# Side-chain replacements in a minibinder against a DUF2007 protein

The target was a bacterial DUF2007 domain-containing protein.

Target sequence: MRKGSRERWVLLYSAADAMEGNIVLNLLREAGVHAMPRPQGHIYVQWTSPVDILVPQEEMERAQQVLNEAKEAAEPKEGDNGHYGE

Starting minibinder: GMKLYEALAKFLEEFKKKPDSDLKEAIDELEQIIDQYDLSPEIRSRLQRAIELMRYFVKAFPKKGDERKARRLLIASIRDFAKSIREIEAQ

Co-folded model of the target and the binder:
Amino acid sequence: MRKGSRERWVLLYSAADAMEGNIVLNLLREAGVHAMPRPQGHIYVQWTSPVDILVPQEEMERAQQVLNEAKEAAEPKEGDNGHYGE
Amino acid sequence: GMKLYEALAKFLEEFKKKPDSDLKEAIDELEQIIDQYDLSPEIRSRLQRAIELMRYFVKAFPKKGDERKARRLLIASIRDFAKSIREIEAQ
């Protein structure tokens, strides 16, 4: 069942579980992005199953910008592994 | 004692009554509540990751007048936590 080209939903983010996925959804929705979850795992263990976050294709650029801004503050602090140790 | 999902639901109701409360302090209190429960390492790890995401995303909104959005994000996230924990505790 398709509504035509303007309502294609594309994958933006793959969360490891429902707890992570819901927080990302809430962030996107508060930023004005239409976002929808799609569970990937077995339906009997919903909280531990990976969850894809989908957005309309026409909102993908804005959604990615929202995540990129969030990612800048979440930069790994351990990226400096230039030690000569064995 | 109170089950974790009941403690989270109670915390959420009290948090909603305090519209001017500090969001960082609220997240700290949430973490302290969770710390009082004997959780499997897997569940604790997932909750700790979720808490760190909440701290991070709440910081993303405090730019001049966005605190209402950060508060709504936190309220929604705590509600979702309680639901998820209730499902886990029902297994």

Every structure and outcome below was predicted by computation, with designs judged at their modelled interface, and none was measured.

1. The first candidate carried F57L and came out far behind the starting design in the prediction. Phe57, in binder helix 3, had rested against a hydrophobic patch formed by target Ile23, Val24, Leu27 and Ala70. With leucine, the binder could not be placed reliably. Leucine is also hydrophobic, so the patch probably needed the size or flat face of the ring. The starting design remained the parent sequence, the best so far and the basis for the next candidate.

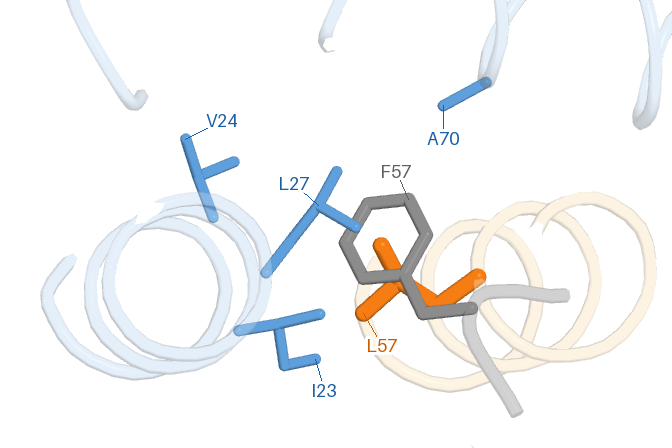
F57L beside target Ile23, Val24, Leu27 and Ala70, with the old side chain in gray, the new one in orange and target residues in blue. In every panel, a dashed line is a polar contact in that particular model; a bond that most other predictions lack is treated as absent in the text.

2. With S84L and E87Y, both in helix 4, the modelled interface deteriorated. Binder Ser84 had lain against target Met19, while Glu87 only grazed target Gln46. The candidate had no dependable binding arrangement. Added bulk may have crowded this end of the interface, although neither replacement was tested alone. Both were discarded.

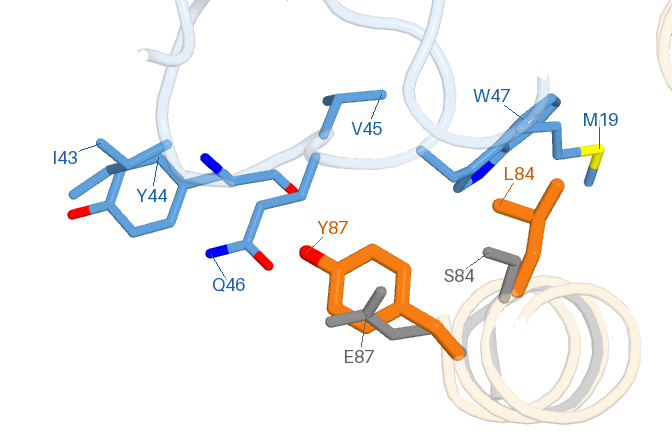
S84L and E87Y laid onto the parent's pose, near target Met19, Gln46 and Trp47.

3. Pairing F57L with K69R was expected to reduce affinity greatly. The binder again lost its ring over target Ile23, Val24, Leu27 and Ala70, and its position became uncertain. Binder Lys69, in helix 4, had scarcely reached target Glu30. Since F57L alone had done similar harm, arginine evidently offered no rescue, and the parent sequence stood.

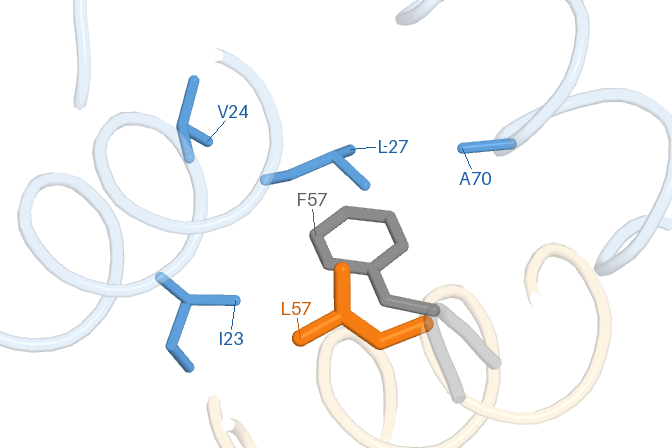
The F57L replacement with target Ile23, Val24, Leu27 and Ala70.

4. The candidate bearing L53Q and D80E fell far behind in the prediction. In helix 3, Leu53 had covered target Glu20 and Ile23; in helix 4, Asp80 had met target Asn22 and hydrogen-bonded to target Asn26. No convincing complex emerged. Glutamine made a nonpolar side chain polar, and glutamate lengthened a hydrogen-bonding one, so either could have spoiled the fit. Neither was kept.

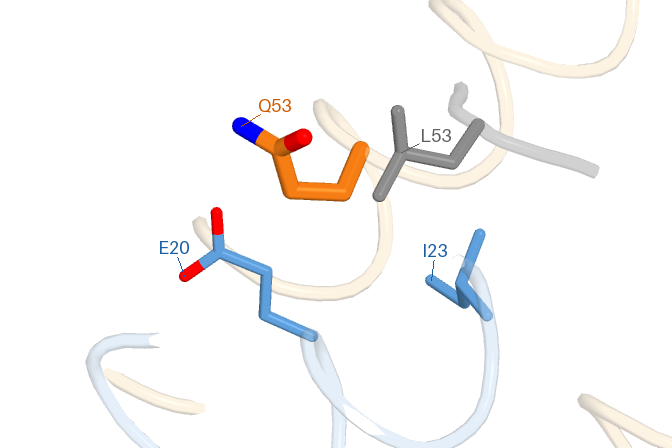
L53Q next to target Glu20 and Ile23.

5. The single replacement K63R, in helix 3, came out ahead in the prediction. Neither the lysine nor the arginine made a consistent contact with the target, and both carry a positive charge, so the contacts did not explain the gain. K63R entered the parent sequence.

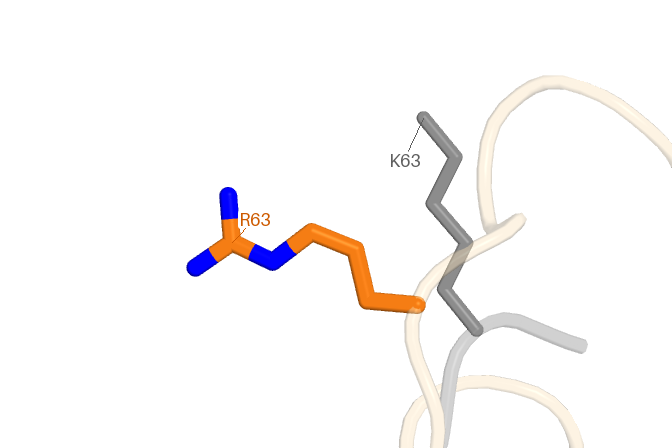
K63R on the binder, with no target residue near enough to be drawn.

6. D80S caused the modelled interface to deteriorate sharply. Binder Asp80 had touched target Asn22 and formed a hydrogen bond with target Asn26, whereas the serine variant could not be positioned with confidence. Serine can also form hydrogen bonds, but it is shorter and uncharged. Taken with the earlier candidate containing D80E, this suggested that aspartate's particular reach mattered, and Asp80 was retained.

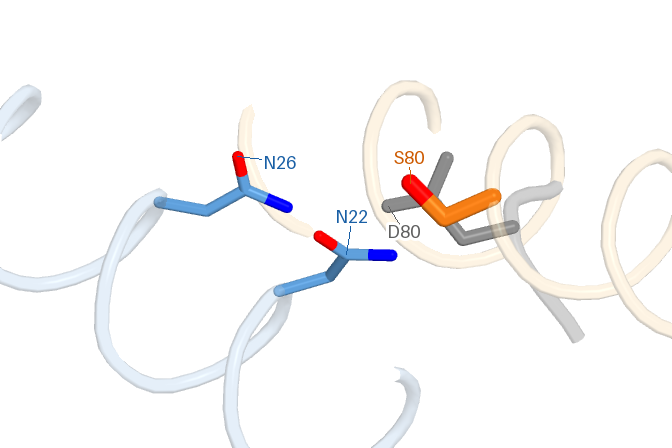
D80S alongside target Asn22 and Asn26.

7. R49K and F57M, both in helix 3, were together expected to reduce affinity substantially. Binder Arg49, which had formed a salt bridge with target Glu20 in the starting design, only brushed it in this parent sequence, while Phe57 still occupied the hydrophobic patch. The candidate's binding mode was unresolved, and it was dropped. Flexible methionine may, like leucine, have been a poor substitute for a rigid ring, though R49K could have contributed.

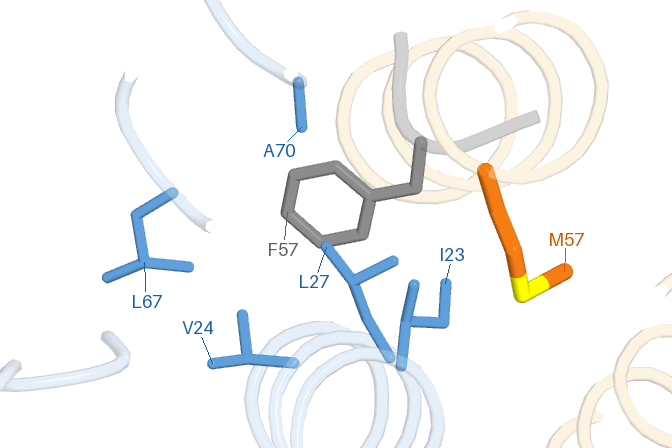
F57M among target Ile23, Val24, Leu27, Leu67 and Ala70.

8. With A60Y and S77N, the modelled interface improved greatly. In helix 3, Ala60 had reached only target Ala70, but tyrosine spread across target Leu27, Val66, Glu69 and Ala70. In helix 4, Asn77 preserved serine's hydrogen bond to target Asn26 and added contact with target Ile23. Binder Leu73 also came against target Glu30. The ring plausibly extended the buried surface beside binder Phe57, but the two effects could not be separated. Both replacements were carried forward.

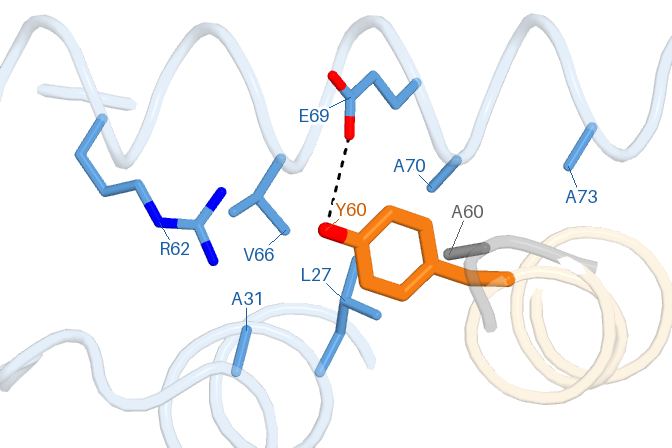
A60Y with surrounding target residues, including Leu27, Val66, Glu69 and Ala70.

9. A50K and L53I left the candidate far behind the new parent sequence in the prediction. Within helix 3, Ala50 had lightly touched target Met19 and Ile23, and Leu53 had sat against target Glu20 and Ile23. No reliable placement was found. There may have been too little room for lysine, or isoleucine's branch near the backbone may have disturbed the packing. The pair was rejected.

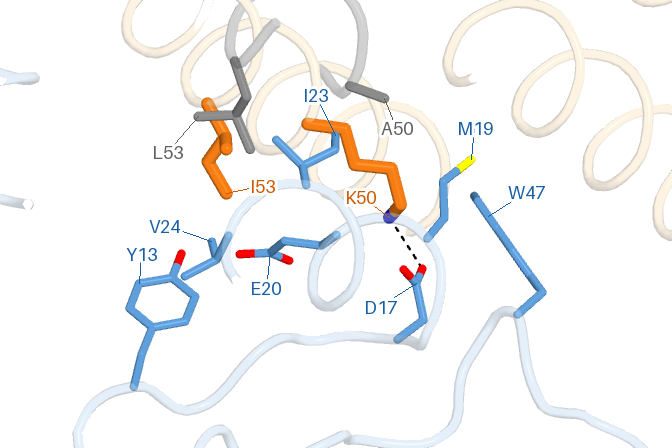
A50K and L53I near target Asp17, Met19, Glu20 and Ile23.

10. Combining K64R with K69L was expected to reduce affinity markedly. Arg64, in helix 3, maintained lysine's salt bridge to target Glu69, and binder Leu69 skimmed target Glu30 much as lysine had. Farther away, binder Arg46 lost its packing against target Asp17. These modest changes did not fully account for the decline, though removing a positive charge near target Glu30 may have played a part. Both lysines stayed.

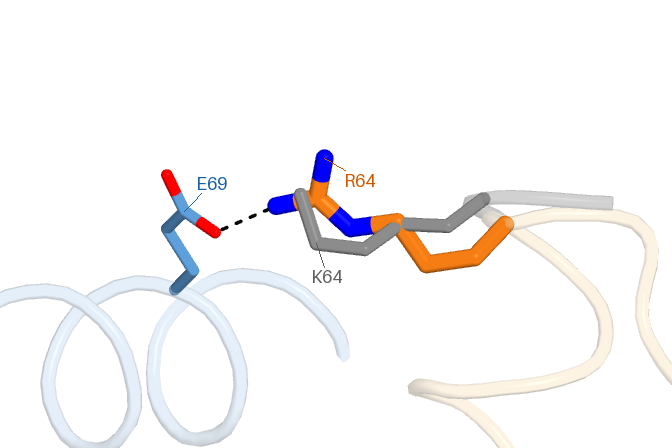
K64R shown with target Glu69.

11. R72Y and Q91T left the prediction essentially unchanged. Arg72, in helix 4, had formed a salt bridge with target Glu30, which tyrosine hardly touched. At the binder's terminus, Thr91 gave up glutamine's faint contact with target Gln46. Binder Lys69 took over from Leu73 in packing against target Glu30, perhaps offsetting the lost ion pair. The parent sequence was kept.

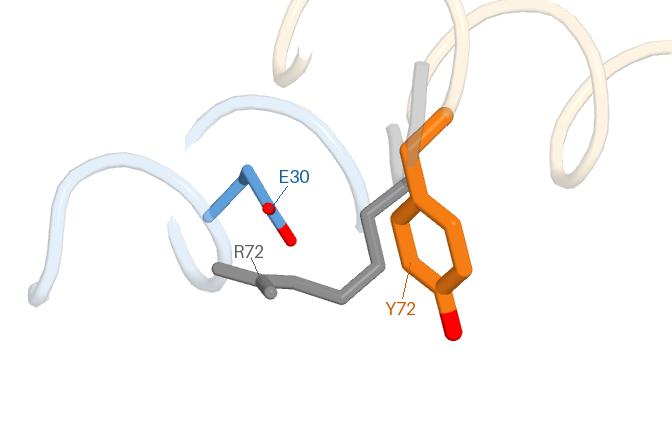
R72Y beside target Glu30.

12. I85F, in helix 4, finished about level with the parent sequence in the prediction. Phenylalanine settled against target Met19, which isoleucine had only grazed, and binder Ile43 gained contact with target Trp47. However, binder Ser84 lost its packing on target Met19. The larger side chain seemed to redistribute contact without a net benefit, and it was not adopted.

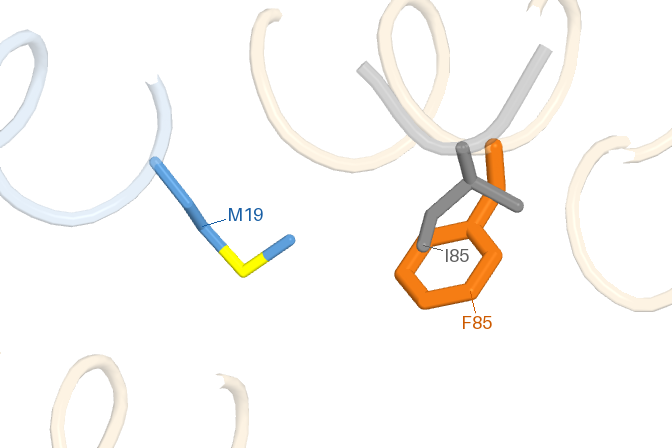
I85F next to target Met19.

13. Under Y60D and N77R, the modelled interface deteriorated severely. Binder Tyr60 had covered target Leu27, Val66, Glu69 and Ala70, while Asn77 had engaged target Ile23 and Asn26. The new complex was too uncertain to interpret. Aspartate would replace a broad ring with a negative charge near target Glu69, and arginine might be too long for asparagine's site. Neither was carried forward.

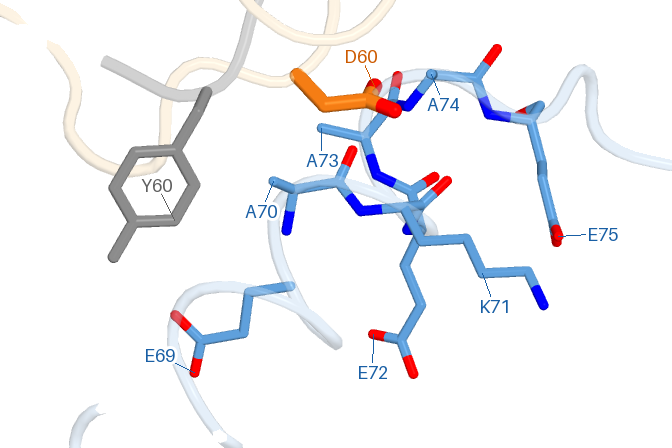
Y60D laid onto the parent's pose, with target residues Glu69 through Glu75.

14. A50G together with L73T was expected to enhance affinity. In helix 3, Gly50 kept alanine's slight contact with target Ile23 but not with target Met19. In helix 4, Leu73 had touched target Asn26, Leu27 and Glu30; threonine retained only Asn26, and binder Lys69 now lay against target Glu30. Smaller side chains may have let the helices seat more comfortably, although their separate contributions were unknown. Both joined the parent sequence.

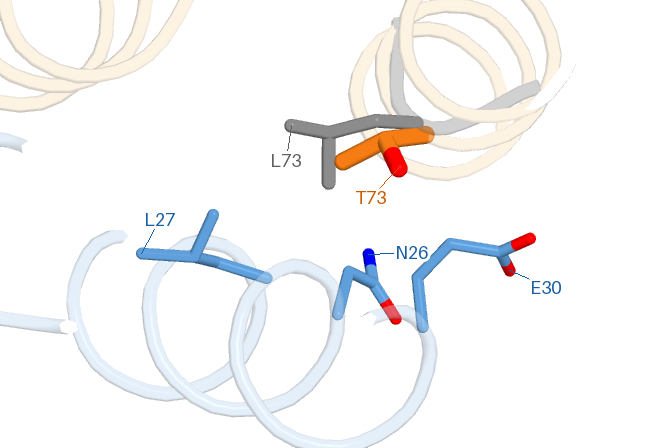
L73T with target Asn26, Leu27 and Glu30.

15. K69L on its own came out far behind in the prediction. Binder Lys69 had been resting against target Glu30, and with leucine no trustworthy binding arrangement was obtained. Leucine cannot complement an acidic neighbor, so lost charge attraction was a reasonable explanation. This also suggested that K69L had contributed to the decline of candidate 10. Lysine was retained.

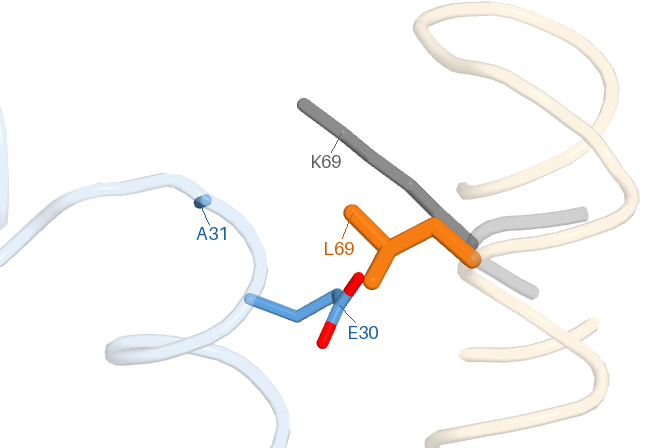
K69L laid onto the parent's pose, beside target Glu30 and Ala31.

16. G50F and N77D brought a large deterioration of the modelled interface. Binder Gly50 had just reached target Ile23, and Asn77 had contacted that residue while hydrogen-bonding to target Asn26. The candidate could not be docked convincingly. Phenylalanine may have been too bulky, as was suspected for lysine at this position, while aspartate lacks asparagine's hydrogen-bond donor and would bring charge near a nonpolar surface. The parent sequence was unchanged.

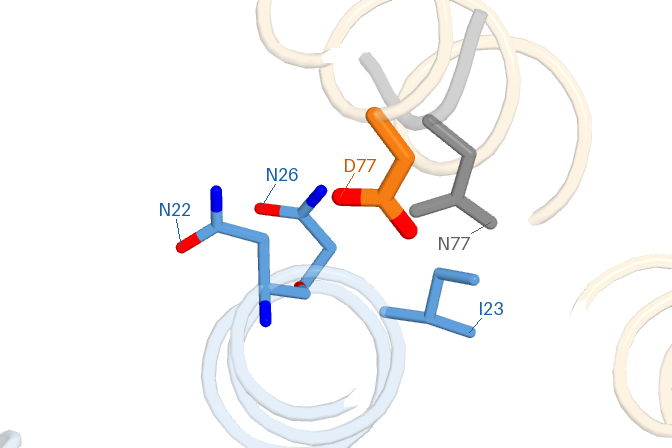
N77D laid onto the parent's pose, near target Asn22, Ile23 and Asn26.

17. The helix 4 replacements E67R and E87I were expected to reduce affinity greatly. Binder position 67 had no lasting target contact with either side chain, and Ile87 lost only glutamate's glancing contact with target Trp47. The contacts did not explain so large an effect, although the shift toward positive charge was a possible cause. Both glutamates remained.

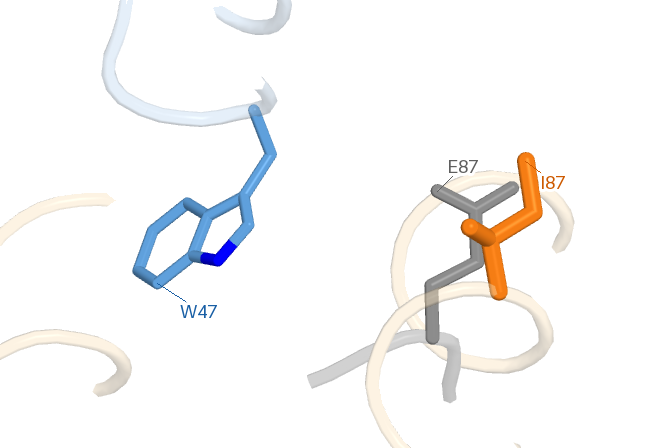
E87I shown with target Trp47.

18. With Y56A and P62L, both in helix 3, the modelled interface was about as good as before. Ala56 still met target Ala74, as tyrosine had, and Leu62 brushed target Gly85, whereas proline had made no steady contact. Binder Lys59 gained a hydrogen bond to the backbone of target Ala73, and binder Phe61 gained contact with target Leu27. Conversely, binder Thr73 and Phe81 lost their packing on target Asn26 and Met19, respectively. Gains and losses apparently balanced, and the pair was not adopted.

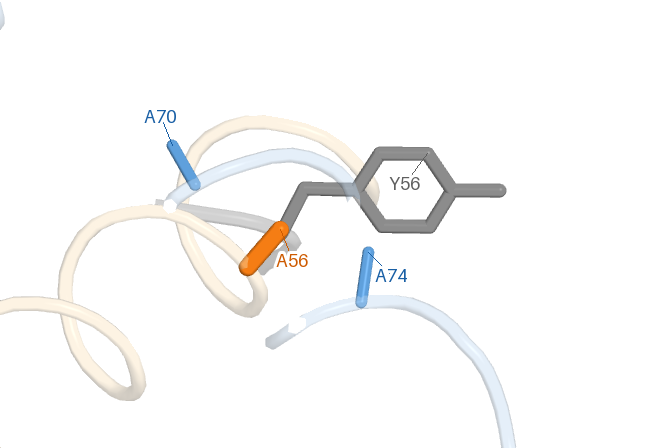
Y56A near target Ala70 and Ala74.

19. The candidate with R46Y and N77Q came out far behind in the prediction. Arg46, in helix 3, had formed a salt bridge with target Asp17 and lain against target Trp47 and Thr48. Binder Asn77 had supplied its hydrogen bond to target Asn26. The variant's placement was unreliable, and it was set aside. Tyrosine cannot form the ion pair, and glutamine's extra carbon could have displaced the amide, so either might have been responsible.

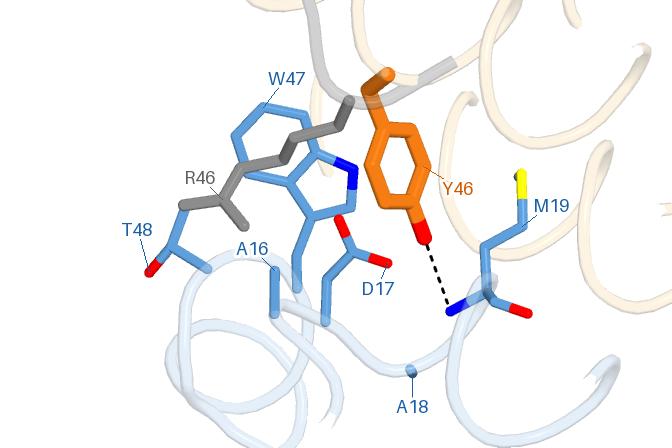
R46Y among target residues including Asp17, Met19, Trp47 and Thr48.

The best design overall was candidate 14, which carried A50G, A60Y, K63R, L73T and S77N. It came out far ahead of the starting design in the prediction, and its interface was modelled with confidence.

Final sequence: GMKLYEALAKFLEEFKKKPDSDLKEAIDELEQIIDQYDLSPEIRSRLQRGIELMRYFVKYFPRKGDERKARRTLIANIRDFAKSIREIEAQ

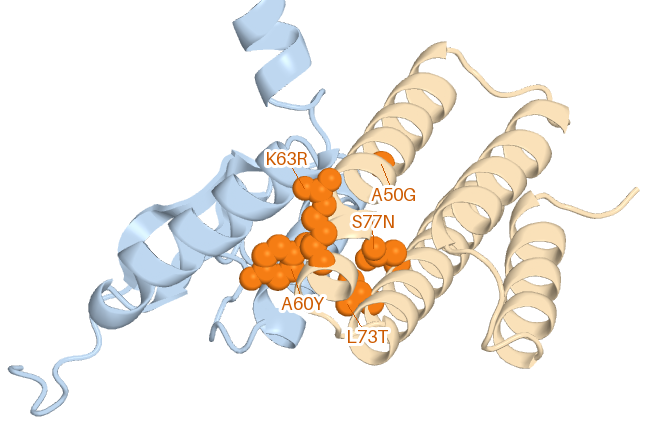
The final complex, with the target in pale blue, the binder in pale orange and side chains that differ from the starting design as orange spheres.

Against this target, the predictions favored a binder whose helices 3 and 4 covered a hydrophobic surface and matched the polar groups around it. At the center, they favored aromatic rings: binder Phe57 over target Ile23, Val24, Leu27 and Ala70, and binder Tyr60 extending toward target Val66 and Glu69. The evidence for Phe57 was direct, whereas Tyr60 arrived together with Asn77. Binder Leu47, Leu53, Met54 and Phe81 supplied nonpolar cover around target Met19 and Ile23, and binder Ile43 and Ile88 met target Trp47, though most of these positions were never varied.

Around that center, the predictions favored short hydrogen-bonding side chains, binder Asn77 and Asp80, facing target Asn26. They also favored positive charges opposite the target's acids: binder Arg46 at target Asp17, Arg49 at target Glu20, Lys64 at target Glu69, and Lys69 and Arg72 at target Glu30. Of these, Lys69 had the clearest support, while Arg72 appeared replaceable. Arginine was preferred at binder position 63 and, in the final model, hydrogen-bonded to the backbone of target Ala73, a contact not seen when it was introduced. Small residues at binder positions 50 and 73 were favored as a pair.

The changes the predictions most clearly disfavored in the binder were trading the ring of Phe57 for leucine, shortening Asp80 to serine and replacing Lys69 with leucine. On the weaker evidence of paired replacements, they also argued against bulk at position 50, an acid at position 60, a longer or charged side chain at position 77, and the loss of Arg46, Leu53 or Glu87.